The target is an MIT domain-containing protein from Saprolegniaceae, possibly just one domain of it, and the binder is a nanobody.

Target: MNYGEAMTLVETAVAAEERGQYERAAQEYFMAASALQSAVQSESSPKIQQLLVVKAQQVEQWATNLFAWLAEGQPGAPPLRM

Starting design: QVQLVESVGGLVQPGDSLRLSCAASGPNLSIKGMAWFRQVPGKEREFVSHINSDGSTNYADSVEGRFTISRDSAKRTVYLQMNTLAPEDTAAYYCAAAPVPLKGIPREFLYYSWGQGTLVTVSS

Here is the predicted structure of the unmutated complex.
Amino acid sequence: MNYGEAMTLVETAVAAEERGQYERAAQEYFMAASALQSAVQSESSPKIQQLLVVKAQQVEQWATNLFAWLAEGQPGAPPLRM
Amino acid sequence: QVQLVESVGGLVQPGDSLRLSCAASGPNLSIKGMAWFRQVPGKEREFVSHINSDGSTNYADSVEGRFTISRDSAKRTVYLQMNTLAPEDTAAYYCAAAPVPLKGIPREFLYYSWGQGTLVTVSS
């Protein structure tokens, strides 16, 4: 899976989250982070590899924040993407 | 995608023991908990046991005292030691991974990766 396909998954997850489908969004963010990490494997430029790693880590953090919030019974407002 | 592969299960007699293992491979994504679930064909999948990266564990009432979950973080592997097996334990056993620590009887949607399952048959 290439970077463009991985970012389409991110956009799908964002849309699910904006619709309040938090269980779906959490799963889809994690899938997208995995796809971004796979995109690193096909990239030969170390500079671009580093940017992909940073993006993959960011998307993974969004997923884990949602999973943590869901696991705690959805206390208060959903976590913000940062 | 993180991939989970369970060991081969088996056919055993009542009272026997069996140890299952499950190894995680693939991208360097967070695994903060691993679990075993089981399913008898035609029934809903049920929770068996969960272990968090800090070593804390939970068990279904039906297996507590007989089953022990453990992990080897160096190998990204979880184990299920099943003692005093009974015909009621016959099921497909599934390994699962979670990105955050979980408490209580966790809901299935909190796991992001699942193994294909391995059959354990305890003769009646």

Residues are numbered sequentially along each chain, not by an antibody scheme. All structures, and the effect of every change, are inferred from computation rather than measured.

The starting design sits against the target's helices. In CDR1, L29 lies against target F30, S34, Q37 and E60, and the S30 backbone hydrogen-bonds to E60. In CDR3, P99 meets target F30 and F67, V100 meets T64, F67 and A68, and Y112 meets F30. Binder F109 rests on target E23 and L70, and binder L110 on L70 and A71. The backbones of F109 and Y111 hydrogen-bond to target Q27, and that of framework Q1 to target S34.

Each mutant is compared with its parent, the best design so far. All changes are in the binder.

## L110→E

What happens when glutamate replaces this CDR3 leucine?

Prediction: A large loss. Leucine lies against target L70 and A71, whereas glutamate only grazes F67 and A71, and binder V100 leaves target T64. A charge probably suits this nonpolar patch poorly.

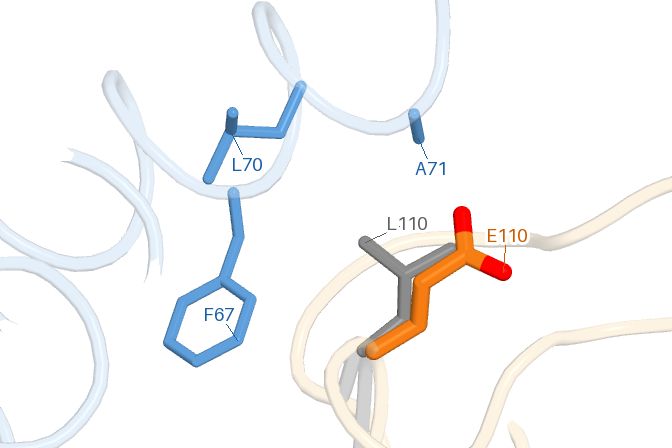
L110→E, with the old side chain gray, the new one orange, and target F67, L70 and A71 blue. Throughout, dashed lines are the polar contacts of just the one model drawn; the text goes by what most predictions agree on, which may be fewer bonds.

## P99→Q

Can glutamine stand in for proline in CDR3?

Prediction: The loss is large. Proline sits against target F30 and F67, and the mutant cannot be placed reliably. A longer, polar side chain may fit badly beside those rings.

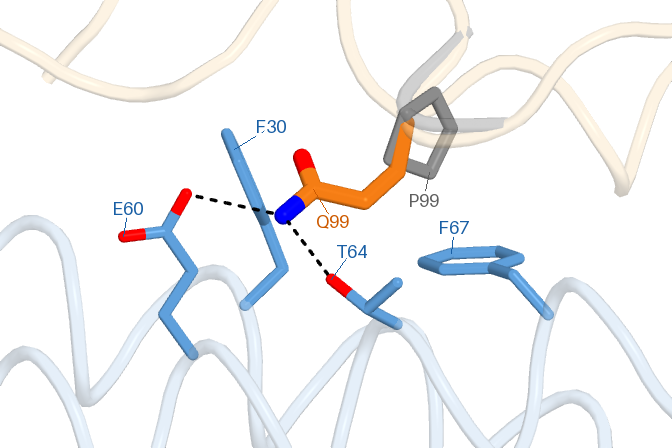
P99→Q beside target F30, E60, T64 and F67.

## F109→R

How does arginine fare at this CDR3 position?

Prediction: Essentially no change. Arginine keeps the backbone bond to target Q27 and gives up L70, while both it and binder R107 form salt bridges with target E23. Binder V100 loses target T64. The new charge pairs may offset the lost packing, and the parent stays.

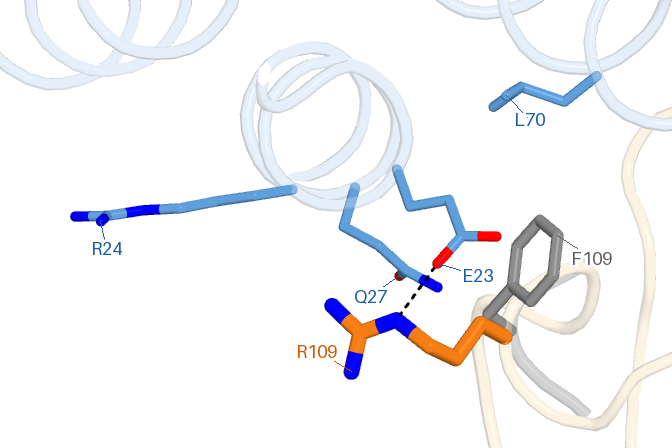
F109→R with target E23, R24, Q27 and L70.

## Y112→F

What follows from removing this CDR3 tyrosine's hydroxyl?

Prediction: A loss. The ring still meets target F30, but binder V100, L110 and Y111 lose their links to target T64, L70 and Q27, respectively. New contacts from binder P27 to target S34 and binder R107 to target E23 apparently do not compensate.

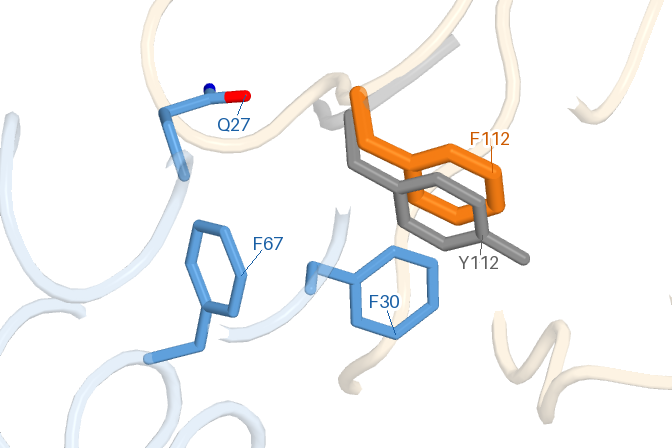
Y112→F near target Q27, F30 and F67.

## S30→R

What does a long, positive side chain do here in CDR1?

Prediction: The mutant is level with the parent and is not kept. The bond to target E60 survives, plausibly because it comes from the backbone. Arginine reaches target T64 as binder V100 leaves it.

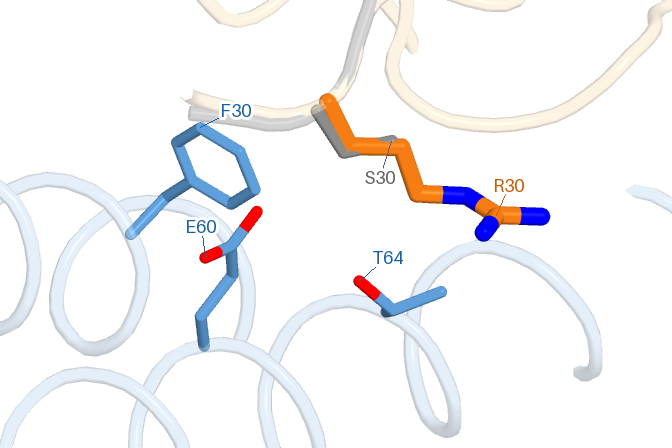
S30→R with target F30, E60 and T64.

## R107→Y

What if tyrosine replaces this CDR3 arginine?

Prediction: A large loss follows, with no dependable binding arrangement. Arginine only brushes target L70 in the parent, so its contacts there do not explain the result.

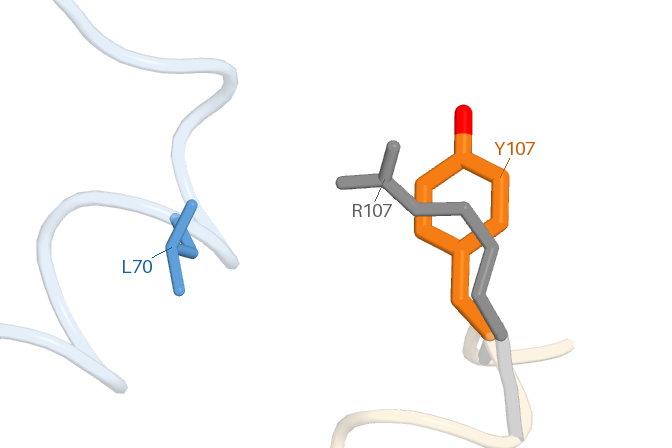
R107→Y beside target L70.

## P99→Y

Does an aromatic ring suit position 99?

Prediction: It brings a large loss. Proline's contact with target F30 and F67 gives way to an uncertain placement. Tyrosine may be too bulky, even for aromatic neighbours.

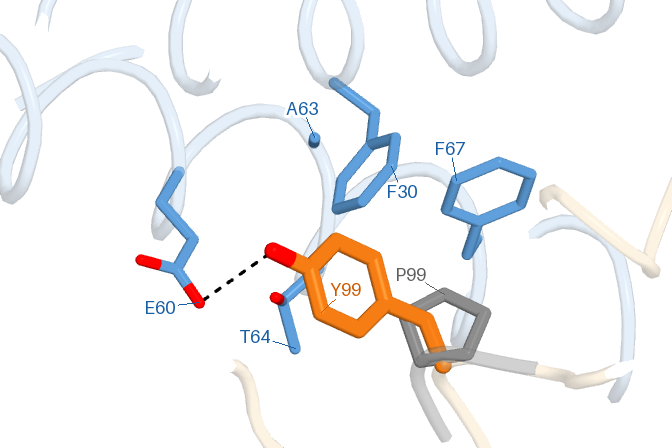
P99→Y among target F30, E60, A63, T64 and F67.

## Y112→W

How does a bigger ring fare at position 112?

Prediction: The mutant takes a large loss. Tryptophan reaches target F67 as well as F30, and binder R107 pairs with target E23, but binder L110 comes off target L70. The bulk may displace neighbouring parts of CDR3.

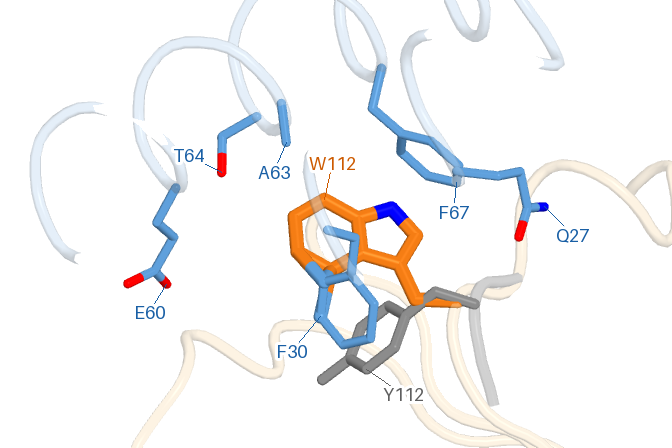
Y112→W with target Q27, F30, E60, A63, T64 and F67.

## P99→D

What about a short, acidic residue at 99?

Prediction: This is a large loss, and the binder has no well-defined position. Replacing proline against target F30 and F67 would probably bury a charge without a partner.

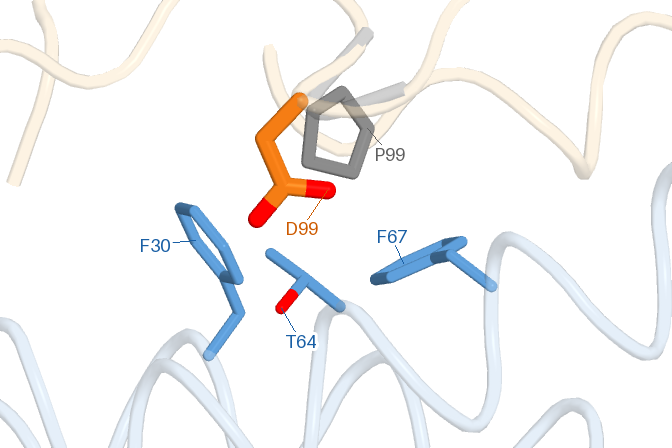
P99→D laid onto the parent's pose, with target F30, T64 and F67.

## F109→A

What comes of trimming position 109 to a methyl group?

Prediction: A gain, and this mutant becomes the parent. Alanine loses target L70 but retains E23 and the backbone bond to Q27. Binder R107 forms a salt bridge with target E23 and binder Y112 reaches target F67, while V100 leaves target T64. Removing the ring may let the loop settle more comfortably.

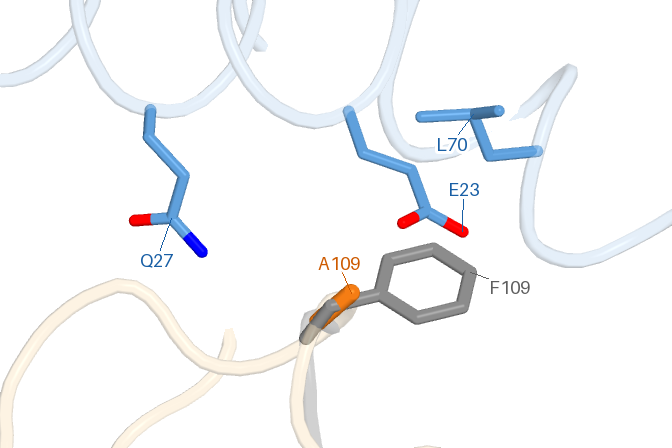
F109→A near target E23, Q27 and L70.

## L29→M

With A109 in place, how does methionine compare with leucine in CDR1?

Prediction: It yields a gain and is carried forward. Methionine keeps target F30, S34 and E60 and trades Q37 for A33, while binder Y112 loses target F67. An unbranched, flexible chain may follow this helical surface more closely.

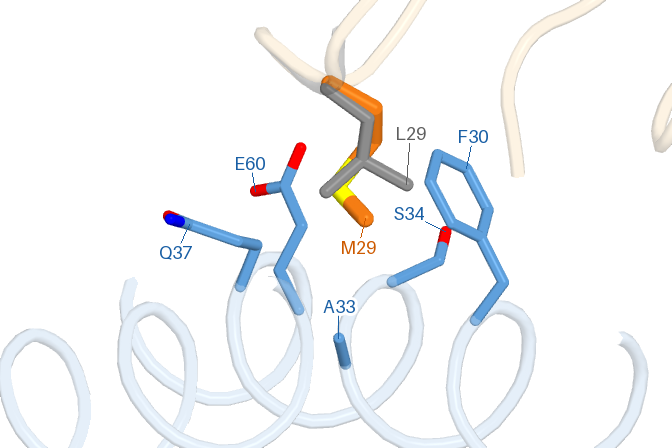
L29→M with target F30, A33, S34, Q37 and E60.

## Y111→D

Can aspartate take this CDR3 tyrosine's place?

Prediction: A large loss results, leaving the binding geometry uncertain. Tyrosine bonds to target Q27 through its backbone, which does not explain why the side chain matters. The ring may support the loop, or nearby target E23 may repel the acid.

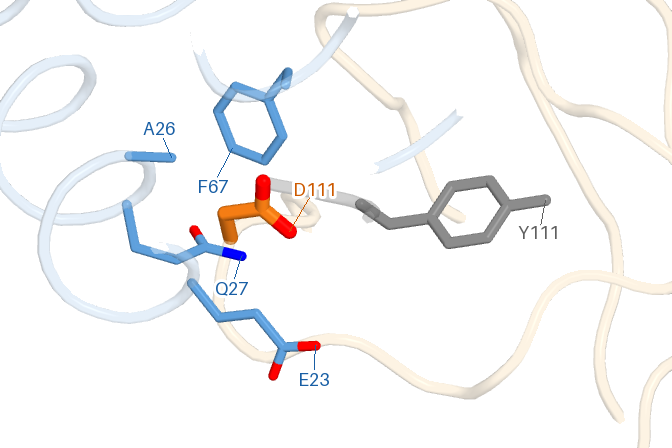
Y111→D laid onto the parent's pose, with target E23, A26, Q27 and F67.

## I105→E

What does a negative charge do at CDR3 position 105?

Prediction: The effect is neutral, so isoleucine stays. Neither residue makes lasting contact with the target, which probably explains the tolerance.

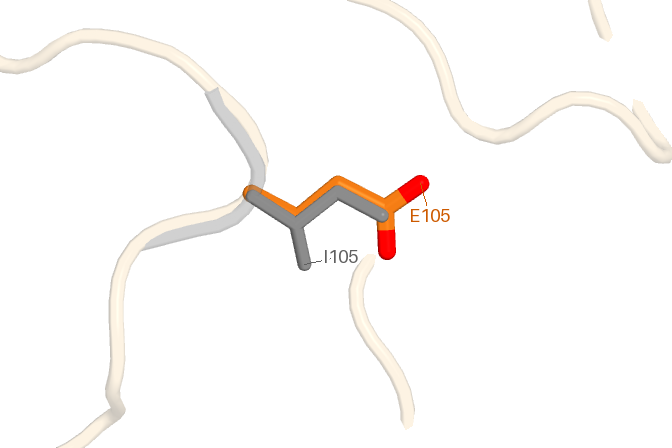
I105→E, with no target residue close enough to draw.

## A109→L

What happens when alanine at 109 grows to leucine?

Prediction: The change causes a large loss. Leucine adds target L70 to the E23 and Q27 contacts. Binder R107 swaps its salt bridge with target E23 for a hydrogen bond to the L70 backbone, and binder Q1 swaps its bond to target S34 for contact with M31. These shifts may matter more than size alone, since the larger phenylalanine and arginine are comparatively well tolerated in the starting design.

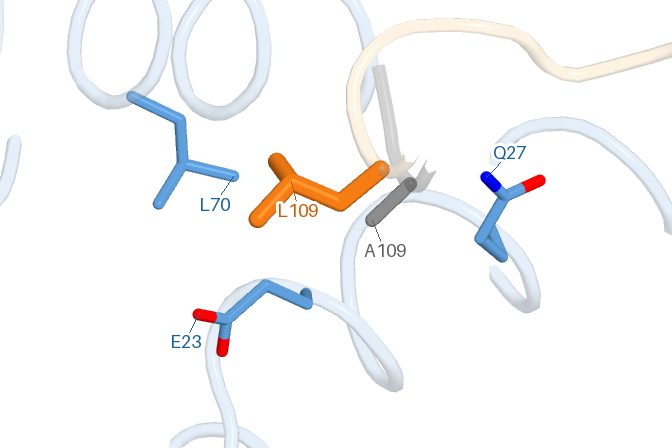
A109→L beside target E23, Q27 and L70.

## S30→Y

How does tyrosine fare at binder position 30?

Prediction: A large loss. Tyrosine lies against target F30 and E60, and a hydrogen bond to E60 remains, but binder M29 loses target F30, A33 and S34. The ring appears to crowd out its neighbour.

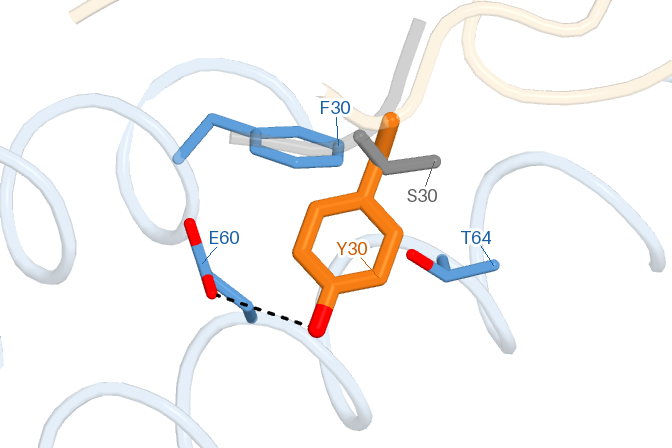
S30→Y with target F30, E60 and T64.

## L110→W

Does a larger hydrophobic residue suit position 110?

Prediction: The mutant shows a large loss and finds no convincing seat on the target. The patch at target L70 and A71 accepts leucine but may lack room for tryptophan.

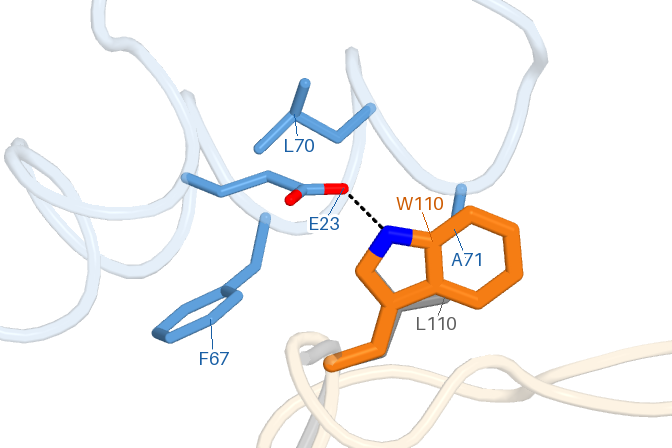
L110→W near target E23, F67, L70 and A71.

## P99→S

What does serine do in place of proline?

Prediction: It makes no appreciable difference, and proline is retained. Serine holds target F30 but not F67, which binder Y112 picks up. This suggests that a small, uncharged residue matters more here than proline's rigidity.

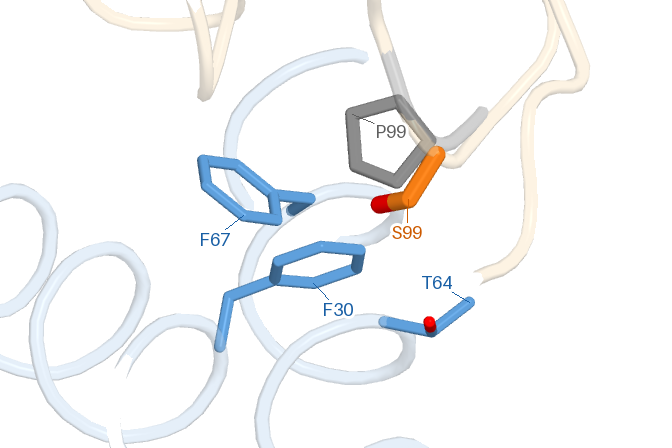
P99→S beside target F30, T64 and F67.

## Y112→V

What if valine replaces the ring at 112?

Prediction: The result is a gain, and valine is kept. It touches target F67 as well as F30, and binder M29 adds target Q37. Tryptophan reaches the same two rings yet loses, so the benefit probably lies in valine's compact fit.

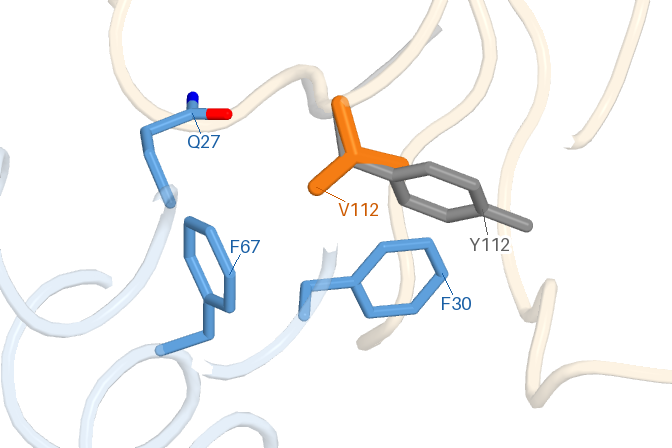
Y112→V with target Q27, F30 and F67.

## The resulting design

The best design combines L29→M, F109→A and Y112→V, for a large predicted gain over the start.

Final design: QVQLVESVGGLVQPGDSLRLSCAASGPNMSIKGMAWFRQVPGKEREFVSHINSDGSTNYADSVEGRFTISRDSAKRTVYLQMNTLAPEDTAAYYCAAAPVPLKGIPREALYVSWGQGTLVTVSS

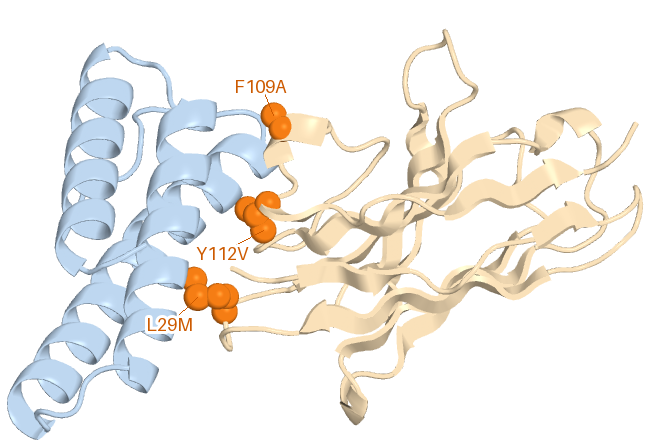
The final complex, with the target pale blue, the binder pale orange and the changed side chains as orange spheres.

## What does this target want from a binder?

The predictions favor compact, nonpolar side chains around target F30 and F67: binder P99, V100 and V112, with serine tolerated at 99. They favor flexible methionine at 29 along target F30, A33 and S34, and leucine at 110 beside target A71. Alanine is preferred at 109, with R107 nearby to pair with target E23. Backbone hydrogen bonds from binder 30 to target E60, and from 109 and 111 to target Q27, complete the interface.

They disfavor long, bulky or acidic residues at 99, phenylalanine or tryptophan at 112, glutamate or tryptophan at 110, leucine at 109, aspartate at 111, and tyrosine at 30 or 107. On this surface, an added contact seems worth little if it dislodges a neighbour.